Client: This site on adenosylcobinamide kinase, a bacterial enzyme, poses a mixed chemical problem: acidic and basic side chains sit beside greasy patches, and a loop offers exposed backbone polar groups. A binder has to satisfy all three. The starting sequences are these.
Target, adenosylcobinamide kinase: MGKLIYLTGPVRSGKSRRAVELGREWGDGVVFVATWRPLAGDAEMAERVRRHRAERPADWRVLEAPHAVGDALAAMRPAPSGVVMDCLTLWLSDRMELSDDAIVADWEAELARFRASPWPMVIVGNEVGWSLVPEHPALRRFRDLAGTLGQRTAAAADEAWLYVAGCPVRLK
Binder, starting minibinder: MSEVDREFVEELREIDPSMGDAMAETVENSTERQIVSRRLGYDFANVIESEDQERRFFDALGRYLDRRQ

Here is the predicted structure of the unmutated complex.
Amino acid sequence: MGKLIYLTGPVRSGKSRRAVELGREWGDGVVFVATWRPLAGDAEMAERVRRHRAERPADWRVLEAPHAVGDALAAMRPAPSGVVMDCLTLWLSDRMELSDDAIVADWEAELARFRASPWPMVIVGNEVGWSLVPEHPALRRFRDLAGTLGQRTAAAADEAWLYVAGCPVRLK
Amino acid sequence: MSEVDREFVEELREIDPSMGDAMAETVENSTERQIVSRRLGYDFANVIESEDQERRFFDALGRYLDRRQ
Repeated sequence: MGKLIYLTGPVRSGKSRRAVELGREWGDGVVFVATWRPLAGDAEMAERVRRHRAERPADWRVLEAPHAVGDALAAMRPAPSGVVMDCLTLWLSDRMELSDDAIVADWEAELARFRASPWPMVIVGNEVGWSLVPEHPALRRFRDLAGTLGQRTAAAADEAWLYVAGCPVRLK
Repeated sequence: MSEVDREFVEELREIDPSMGDAMAETVENSTERQIVSRRLGYDFANVIESEDQERRFFDALGRYLDRRQ
């Protein structure tokens, strides 16, 4: 089965650039999973999405906010040569209307599909809340879920790396 | 736009002007859940560049959510 890699760290730590670098090693059939779901009328978000698209190879196929990521990837023809998913934080943020148990179960099901896949995959995450203890329940919930999903992802991965100040630290 | 909304937008502008400008449009047309979903994921992943910005963002958002209710 293909290698599953998890890259995590604070925002703007260099982990997304590393994920693109890994994808370049996986041949011409890489699929990028953009977990972002833009809201209508937000020109600033649309511009940032456009810039992120320009920073990755133009020939990579893109799945935008797929409902079930593993199923969408399995259905692609030709099959992926590798997968870059950026990011787990955005995947979570789009699902906050679900119960905690449903979110975790859905992500664990996705991880099982990724582990069973023949192609290599990298998942980008973020370390939320290292510098804060939010008082609002919704913000604590987001922090706690992000931590839980990160733990599950790292446990499922063959490699996990922390990026701090552009410097990688191997976690497993 | 309410006084609470305006104050929040200004706090975000102090962190990053584009964050505040985008939030001004968001608060006009969004539920609490949409604000949490959209800005927590997006701003954290794409705009916040430092530990200080992260703390200020979560503090401002937390105060806003308490007061908007």
What does the starting interface look like?

Consultant: Its third helix does much of the work. Binder L40 lies against target L139 and F142, R39 pairs with D42, and Y42 covers W36, M45 and R48. In the loop that follows, E49 pairs with R12. On helix 4, E54 hydrogen-bonds to the backbone of G129, while F58, L61 and L65 meet the greasy surface around L139. All structures and outcomes discussed here are computed by a prediction model, not measured, so whether any of these designs really binds is unknown.

Client: The first step combines F44A on helix 3, E49Y in the loop and F58M on helix 4. What happens?

Consultant: The predicted effect is negative, and the start remains the running best. F44 had covered V11, N126, E127 and V128, E49 had paired with R12, and F58 had touched L132 and L139. The model gives no reliable placement for the replacements. A likely factor is that tyrosine cannot supply the negative charge facing R12, but the three mutations cannot be separated.

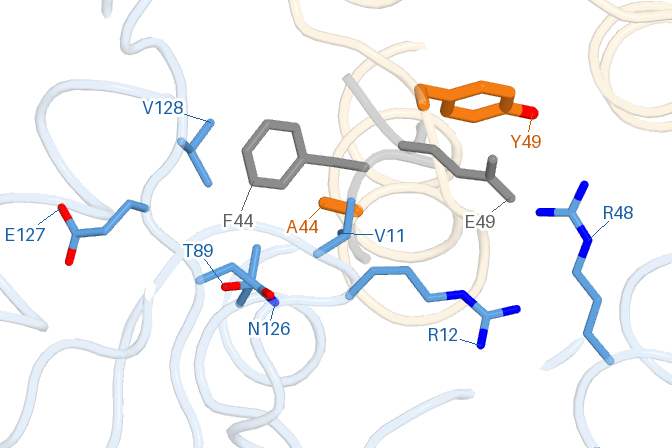
F44A and E49Y near target residues V11, R12, R48, T89, N126, E127 and V128, with old side chains in gray, new ones in orange and the target in blue. Here and below, any dashes link polar atoms that lie close in one sampled model; the text counts only contacts that most of the models share.

Client: Next, G41S on helix 3, E49Y again, and G62V on helix 4?

Consultant: Predicted binding is reduced, so the start is kept once more. G41 sits close to T89, L90, S93 and F142 with only slight contact, and G62 is similarly near H136 and L139. Both replacements add bulk, which may be unwelcome in close quarters, and E49Y again removes the charge opposite R12. The new contacts are not reliably modelled, and the blame stays shared.

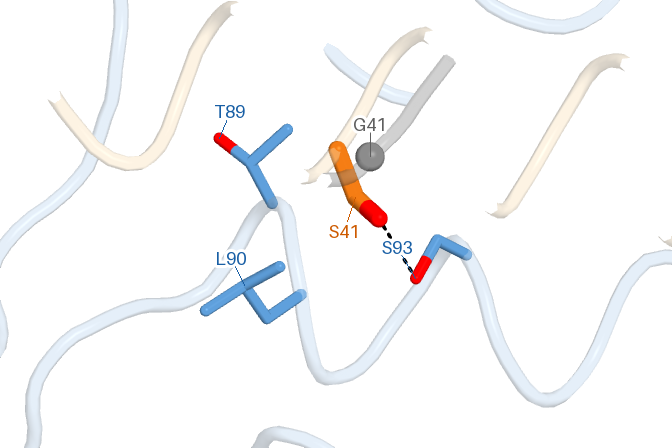
G41S beside target residues T89, L90 and S93.

Client: Now T26V and N29S on helix 2, with V47F on helix 3?

Consultant: Predicted binding is improved, and all three mutations carry forward. V26 now rests against D42, which T26 only grazed. F47 reaches both E44 and R48, where V47 met R48 alone; its larger side chain plausibly explains the wider contact. Position 29 has no steady contact before or after. Elsewhere, G41 gains a backbone hydrogen bond to S93 and Y42 one to E44, while E54 and F58 lose their contact with L132. No single mutation earns the credit.

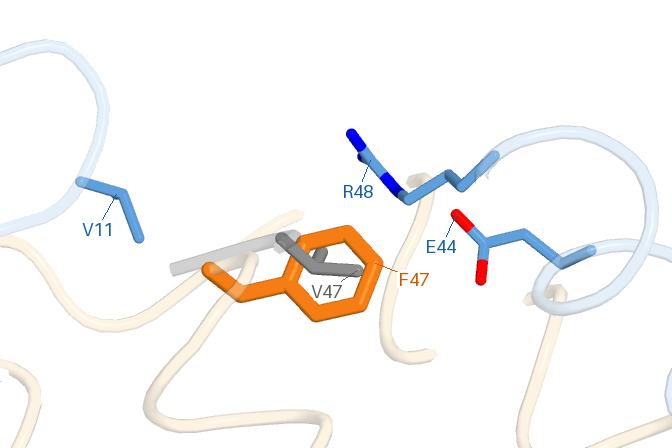
V47F beside target residues V11, E44 and R48.

Client: On that new running best, what does R55P do on helix 4?

Consultant: It is strongly negative in the prediction, and R55 stays. That arginine only brushes S131, so lost contact hardly accounts for the size of the drop. Proline fits poorly within a helix, so the likelier cause is damage to the binder's own shape; the model offers no dependable pose to check this against.

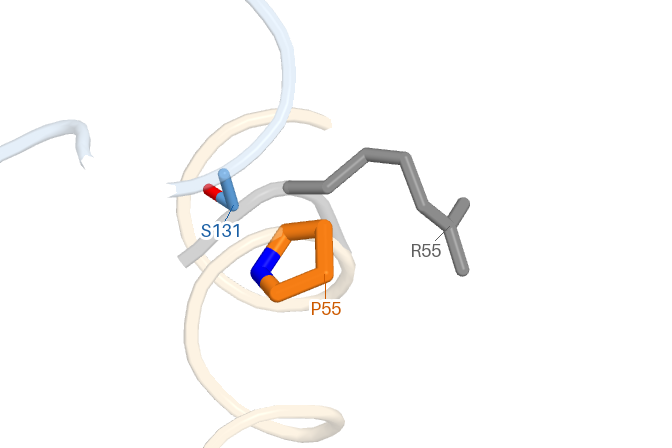
R55P beside target residue S131.

Client: And G41A alone, on helix 3?

Consultant: Predicted binding is greatly reduced, and G41 is retained. Its backbone hydrogen-bonds to S93, and alanine adds just one methyl group. Since this mutation stands alone, the loss belongs to it. The inference is that there is little room for any side chain here, though the variant's pose is too uncertain to show a clash.

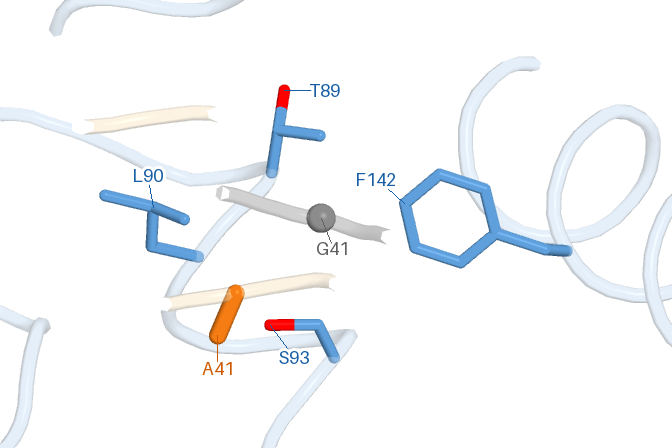
G41A beside target residues T89, L90, S93 and F142.

Client: L40F, one turn of attention away on the same helix?

Consultant: Negative again in the prediction, though less severely, so L40 remains. Leucine touches L139 and F142. Phenylalanine is also greasy, so polarity is not the issue; its larger, flat ring may simply suit the space less well. No trustworthy contacts are available for F40.

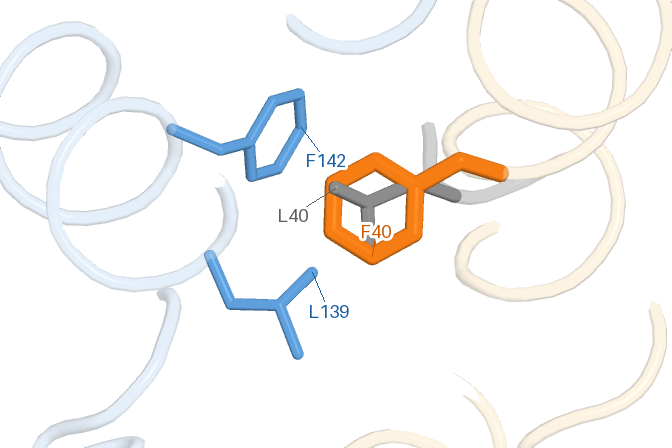
L40F beside target residues L139 and F142.

Client: Consider R39P on helix 3 together with E51S, L61M and L65M on helix 4.

Consultant: Predicted binding is reduced, and none of the four is adopted. R39 had paired with D42 and E44 and lain over L39; P39 has no steady contact, and losing that positive charge is a plausible cost. S51 merely grazes S131, which E51 had touched. M61 still meets L139, and M65 meets L139 as well as H136. The whole pose shifts, however, with A22 leaving E44 and V26 leaving D42, so the mutations cannot be judged separately.

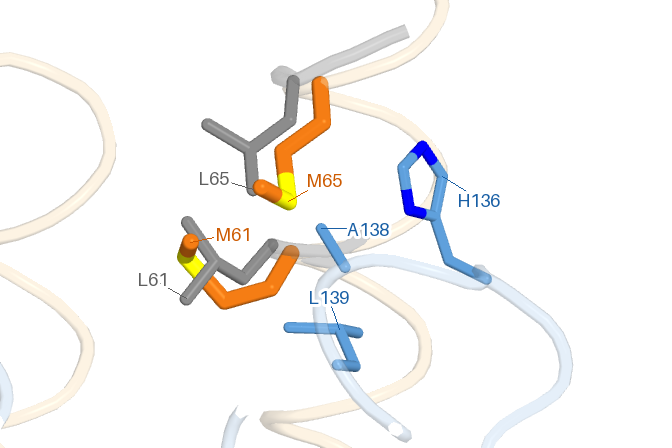
L65M and L61M beside target residues H136, A138 and L139, with the old binder laid onto the new pose.

Client: What about E25A on helix 2?

Consultant: The predicted effect is strongly positive, and A25 joins the running best. E25 hovered near the target's G41, A43 and E44; A25 makes no steady contact. Removing a negative charge close to acidic E44 probably relieves repulsion. Elsewhere, V36 gains A138, S37 gains M96, and N46 hydrogen-bonds to H52, while Y42 gives up E44 and L90 and F47 gives up E44.

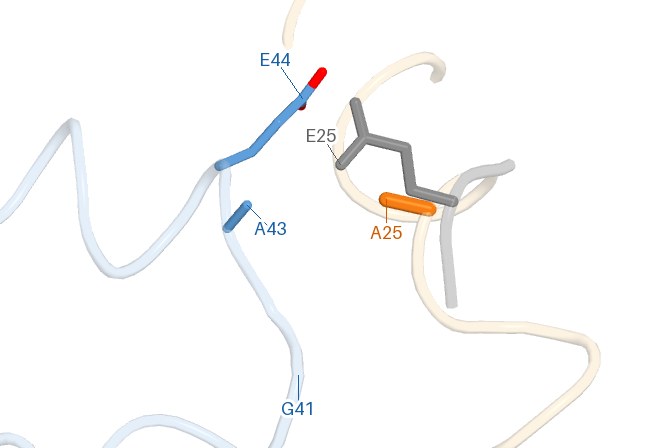
E25A beside target residues G41, A43 and E44.

Client: Does E28A, also on helix 2, behave the same way?

Consultant: No, predicted binding falls sharply, and E28 stays. Neither the glutamate nor the alanine has a steady target contact, and V26 even gains contact with L39. The contacts do not explain this result.

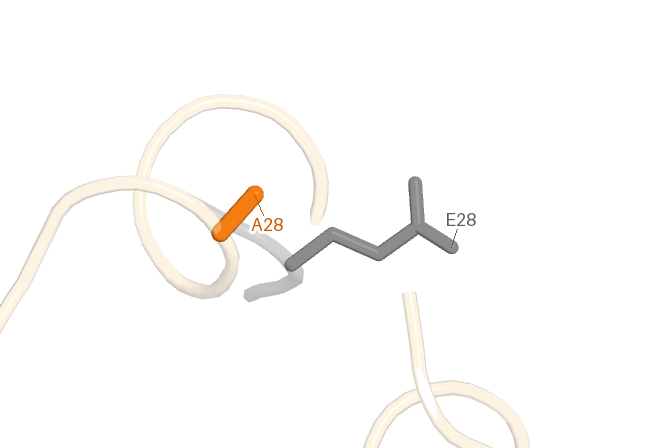
E28A on the binder, with no target residue close enough to be drawn.

Client: Then D21N on helix 2, G41S on helix 3 and E54Y on helix 4, together?

Consultant: The prediction is strongly negative, and the running best is unchanged. By now the E54 side chain hydrogen-bonds to the backbone of G129, W130 and S131, and to the S131 side chain. Tyrosine lacks the carboxylate that serves this loop, which may matter. D21 had no steady contact, while G41 sat in its tight spot. The variant's positions are unreliable, and the loss is shared.

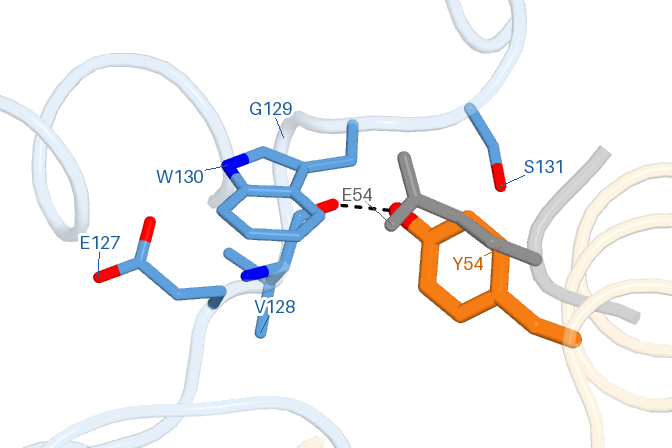
E54Y beside target residues E127, V128, G129, W130 and S131.

Client: E14K on helix 1?

Consultant: Predicted binding is reduced, so E14 is kept. Neither side chain has a steady contact with the target. The mutation reverses a charge, but nothing in the interface shows why that should hurt.

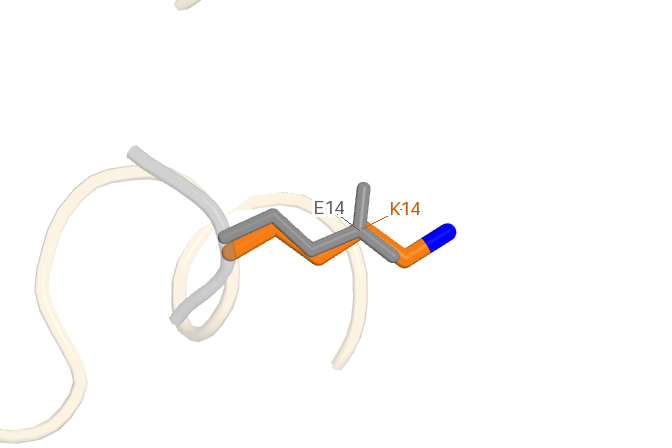
E14K on the binder, with no target residue close enough to be drawn.

Client: How about A22S on helix 2, S30L in the loop after it, R38K on helix 3 and R55Y on helix 4?

Consultant: Predicted binding is improved, and all four carry forward. S22 still rests against E44, and L30 grazes L39 just as S30 did. K38 keeps the salt bridge with D94, the side-chain hydrogen bond to the backbone of R37 and the backbone pairing with S93, and it now touches W36; the retained positive charge fits that continuity. Y55 lies against L132, where R55 met S131. S37 loses its backbone bond to S93, and L40 loses L139. The gain belongs to the group.

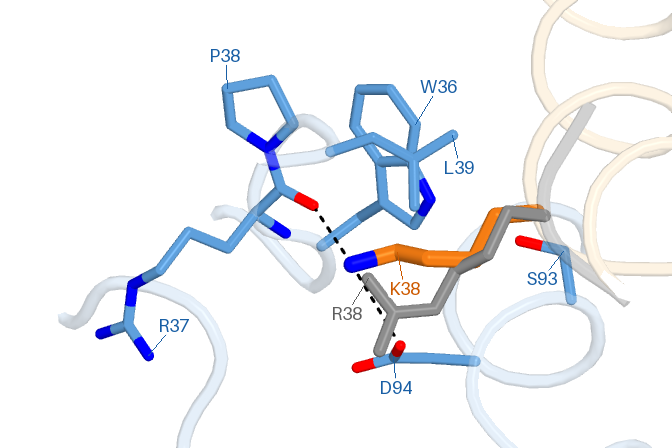
R38K beside target residues W36, R37, P38, L39, S93 and D94.

Client: From there, G41Q on helix 3, I48Q in the loop and E54W on helix 4?

Consultant: Strongly negative by prediction; all three are dropped. E54 again loses its acid group, and tryptophan cannot replace that charge at the G129 to S131 loop. I48 had paired with V11 backbone to backbone, and G41 had been lightly placed near T89, L90, S93 and F142. With no dependable pose, the shares of blame are unknown.

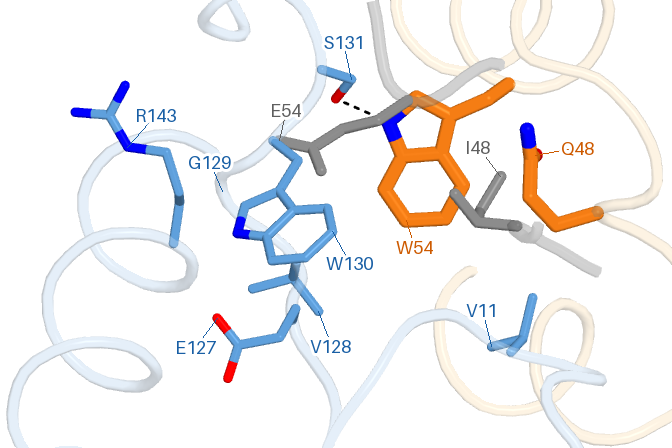
E54W and I48Q near target residues V11, E127, V128, G129, W130, S131 and R143.

Client: K38I and F47H on helix 3, with L65E on helix 4?

Consultant: Predicted binding drops heavily, and the running best stands. K38 had its salt bridge with D94, F47 covered R48, and L65 met H136 and L139. Isoleucine has no charge to offer D94, and glutamate puts a charge beside greasy L139; either could contribute. The variant's contacts are not reliably placed.

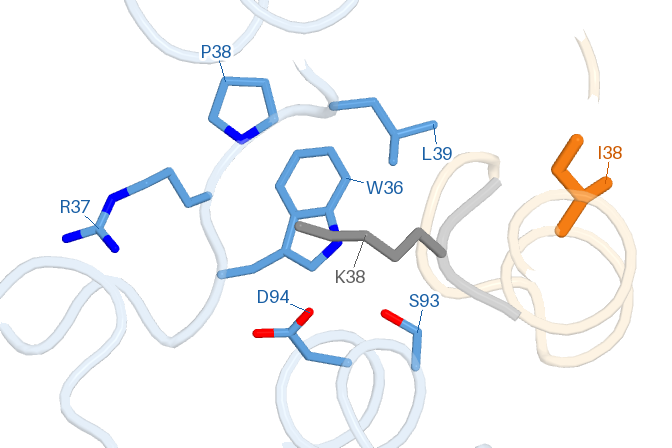
K38I beside target residues W36, R37, P38, L39, S93 and D94, with the variant laid onto the earlier design's pose.

Client: K38A and Y42D on helix 3, plus E54I on helix 4?

Consultant: Another large predicted loss, so nothing changes. K38 and E54 both give up charged groups that served D94 and the G129 to S131 loop. Y42 had covered W36, M45 and R48, and aspartate lacks its aromatic surface. These losses together offer a plausible reason, but the model does not settle the new contacts or rank the mutations.

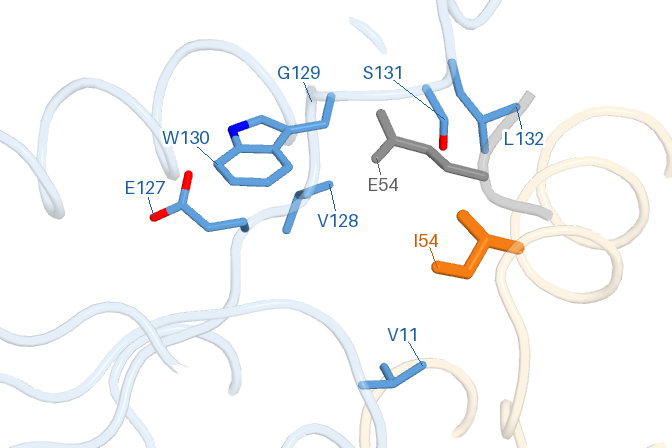
E54I beside target residues V11, E127, V128, G129, W130, S131 and L132.

Client: Finally, Y42F and A45G on helix 3, with E54M on helix 4?

Consultant: The predicted effect is strongly negative, and these mutations are rejected. Here the contacts are modelled clearly. F42 keeps W36 and M45 but exchanges R48 for L90. G45 only grazes H52, whereas A45 lay against L90. M54 touches L132 but loses every hydrogen bond E54 made to the loop, a likely cost of swapping an acid for a greasy chain. D21 also moves close to like-charged E44. The combination hides each mutation's share.

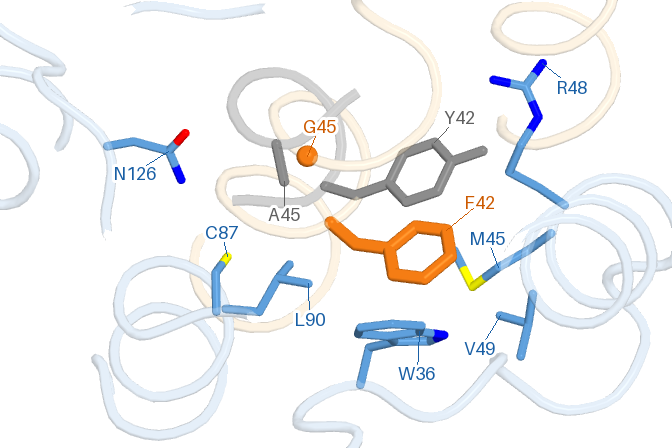
Y42F and A45G near target residues W36, M45, R48, V49, C87, L90 and N126.

Client: Which design is best overall, then?

Consultant: The one carrying A22S, E25A, T26V, N29S, S30L, R38K, V47F and R55Y. Its predicted binding is far better than the start's, and its interface is confidently modelled.
Final binder: MSEVDREFVEELREIDPSMGDSMAAVVESLTERQIVSKRLGYDFANFIESEDQEYRFFDALGRYLDRRQ

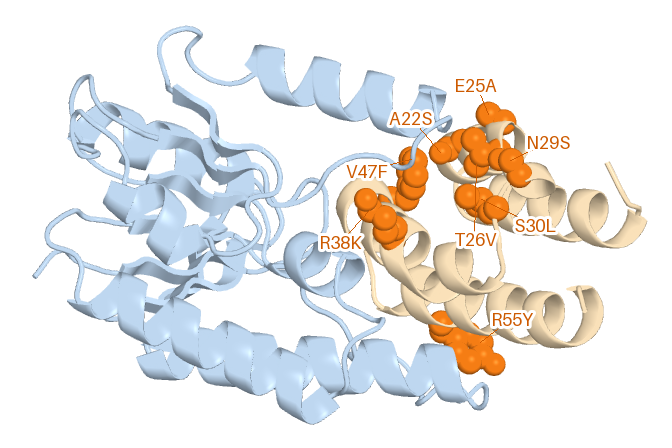
The whole final complex, with the target in pale blue, the binder in pale orange and the side chains that differ from the start as orange spheres.

Client: What does this target want from a binder?

Consultant: The predictions favor a third helix that keeps G41 bare: alanine alone is costly, and serine and glutamine appear only in losing combinations. They favor leucine over phenylalanine at position 40, facing F142. A positive charge at 38 suits D94, with arginine and lysine both accepted, and R39 suits D42. Y42 over W36, M45 and R48, and F47 against R48, belong to the best design, though their separate worth is untested.

In the loop, E49 answers R12. On helix 4, E54 serves the backbone of G129, W130 and S131; tyrosine, tryptophan, isoleucine and methionine there all come with large predicted losses, always alongside other mutations. F58, L61 and L65 supply greasy surface around L139. Position 55 tolerates tyrosine within a winning group, but not proline.

On helix 2, avoid a negative charge at 25, near E44. That is no license to strip acids everywhere: E28A and E14K both lower predicted binding without a contact to explain it, so those residues are best left alone.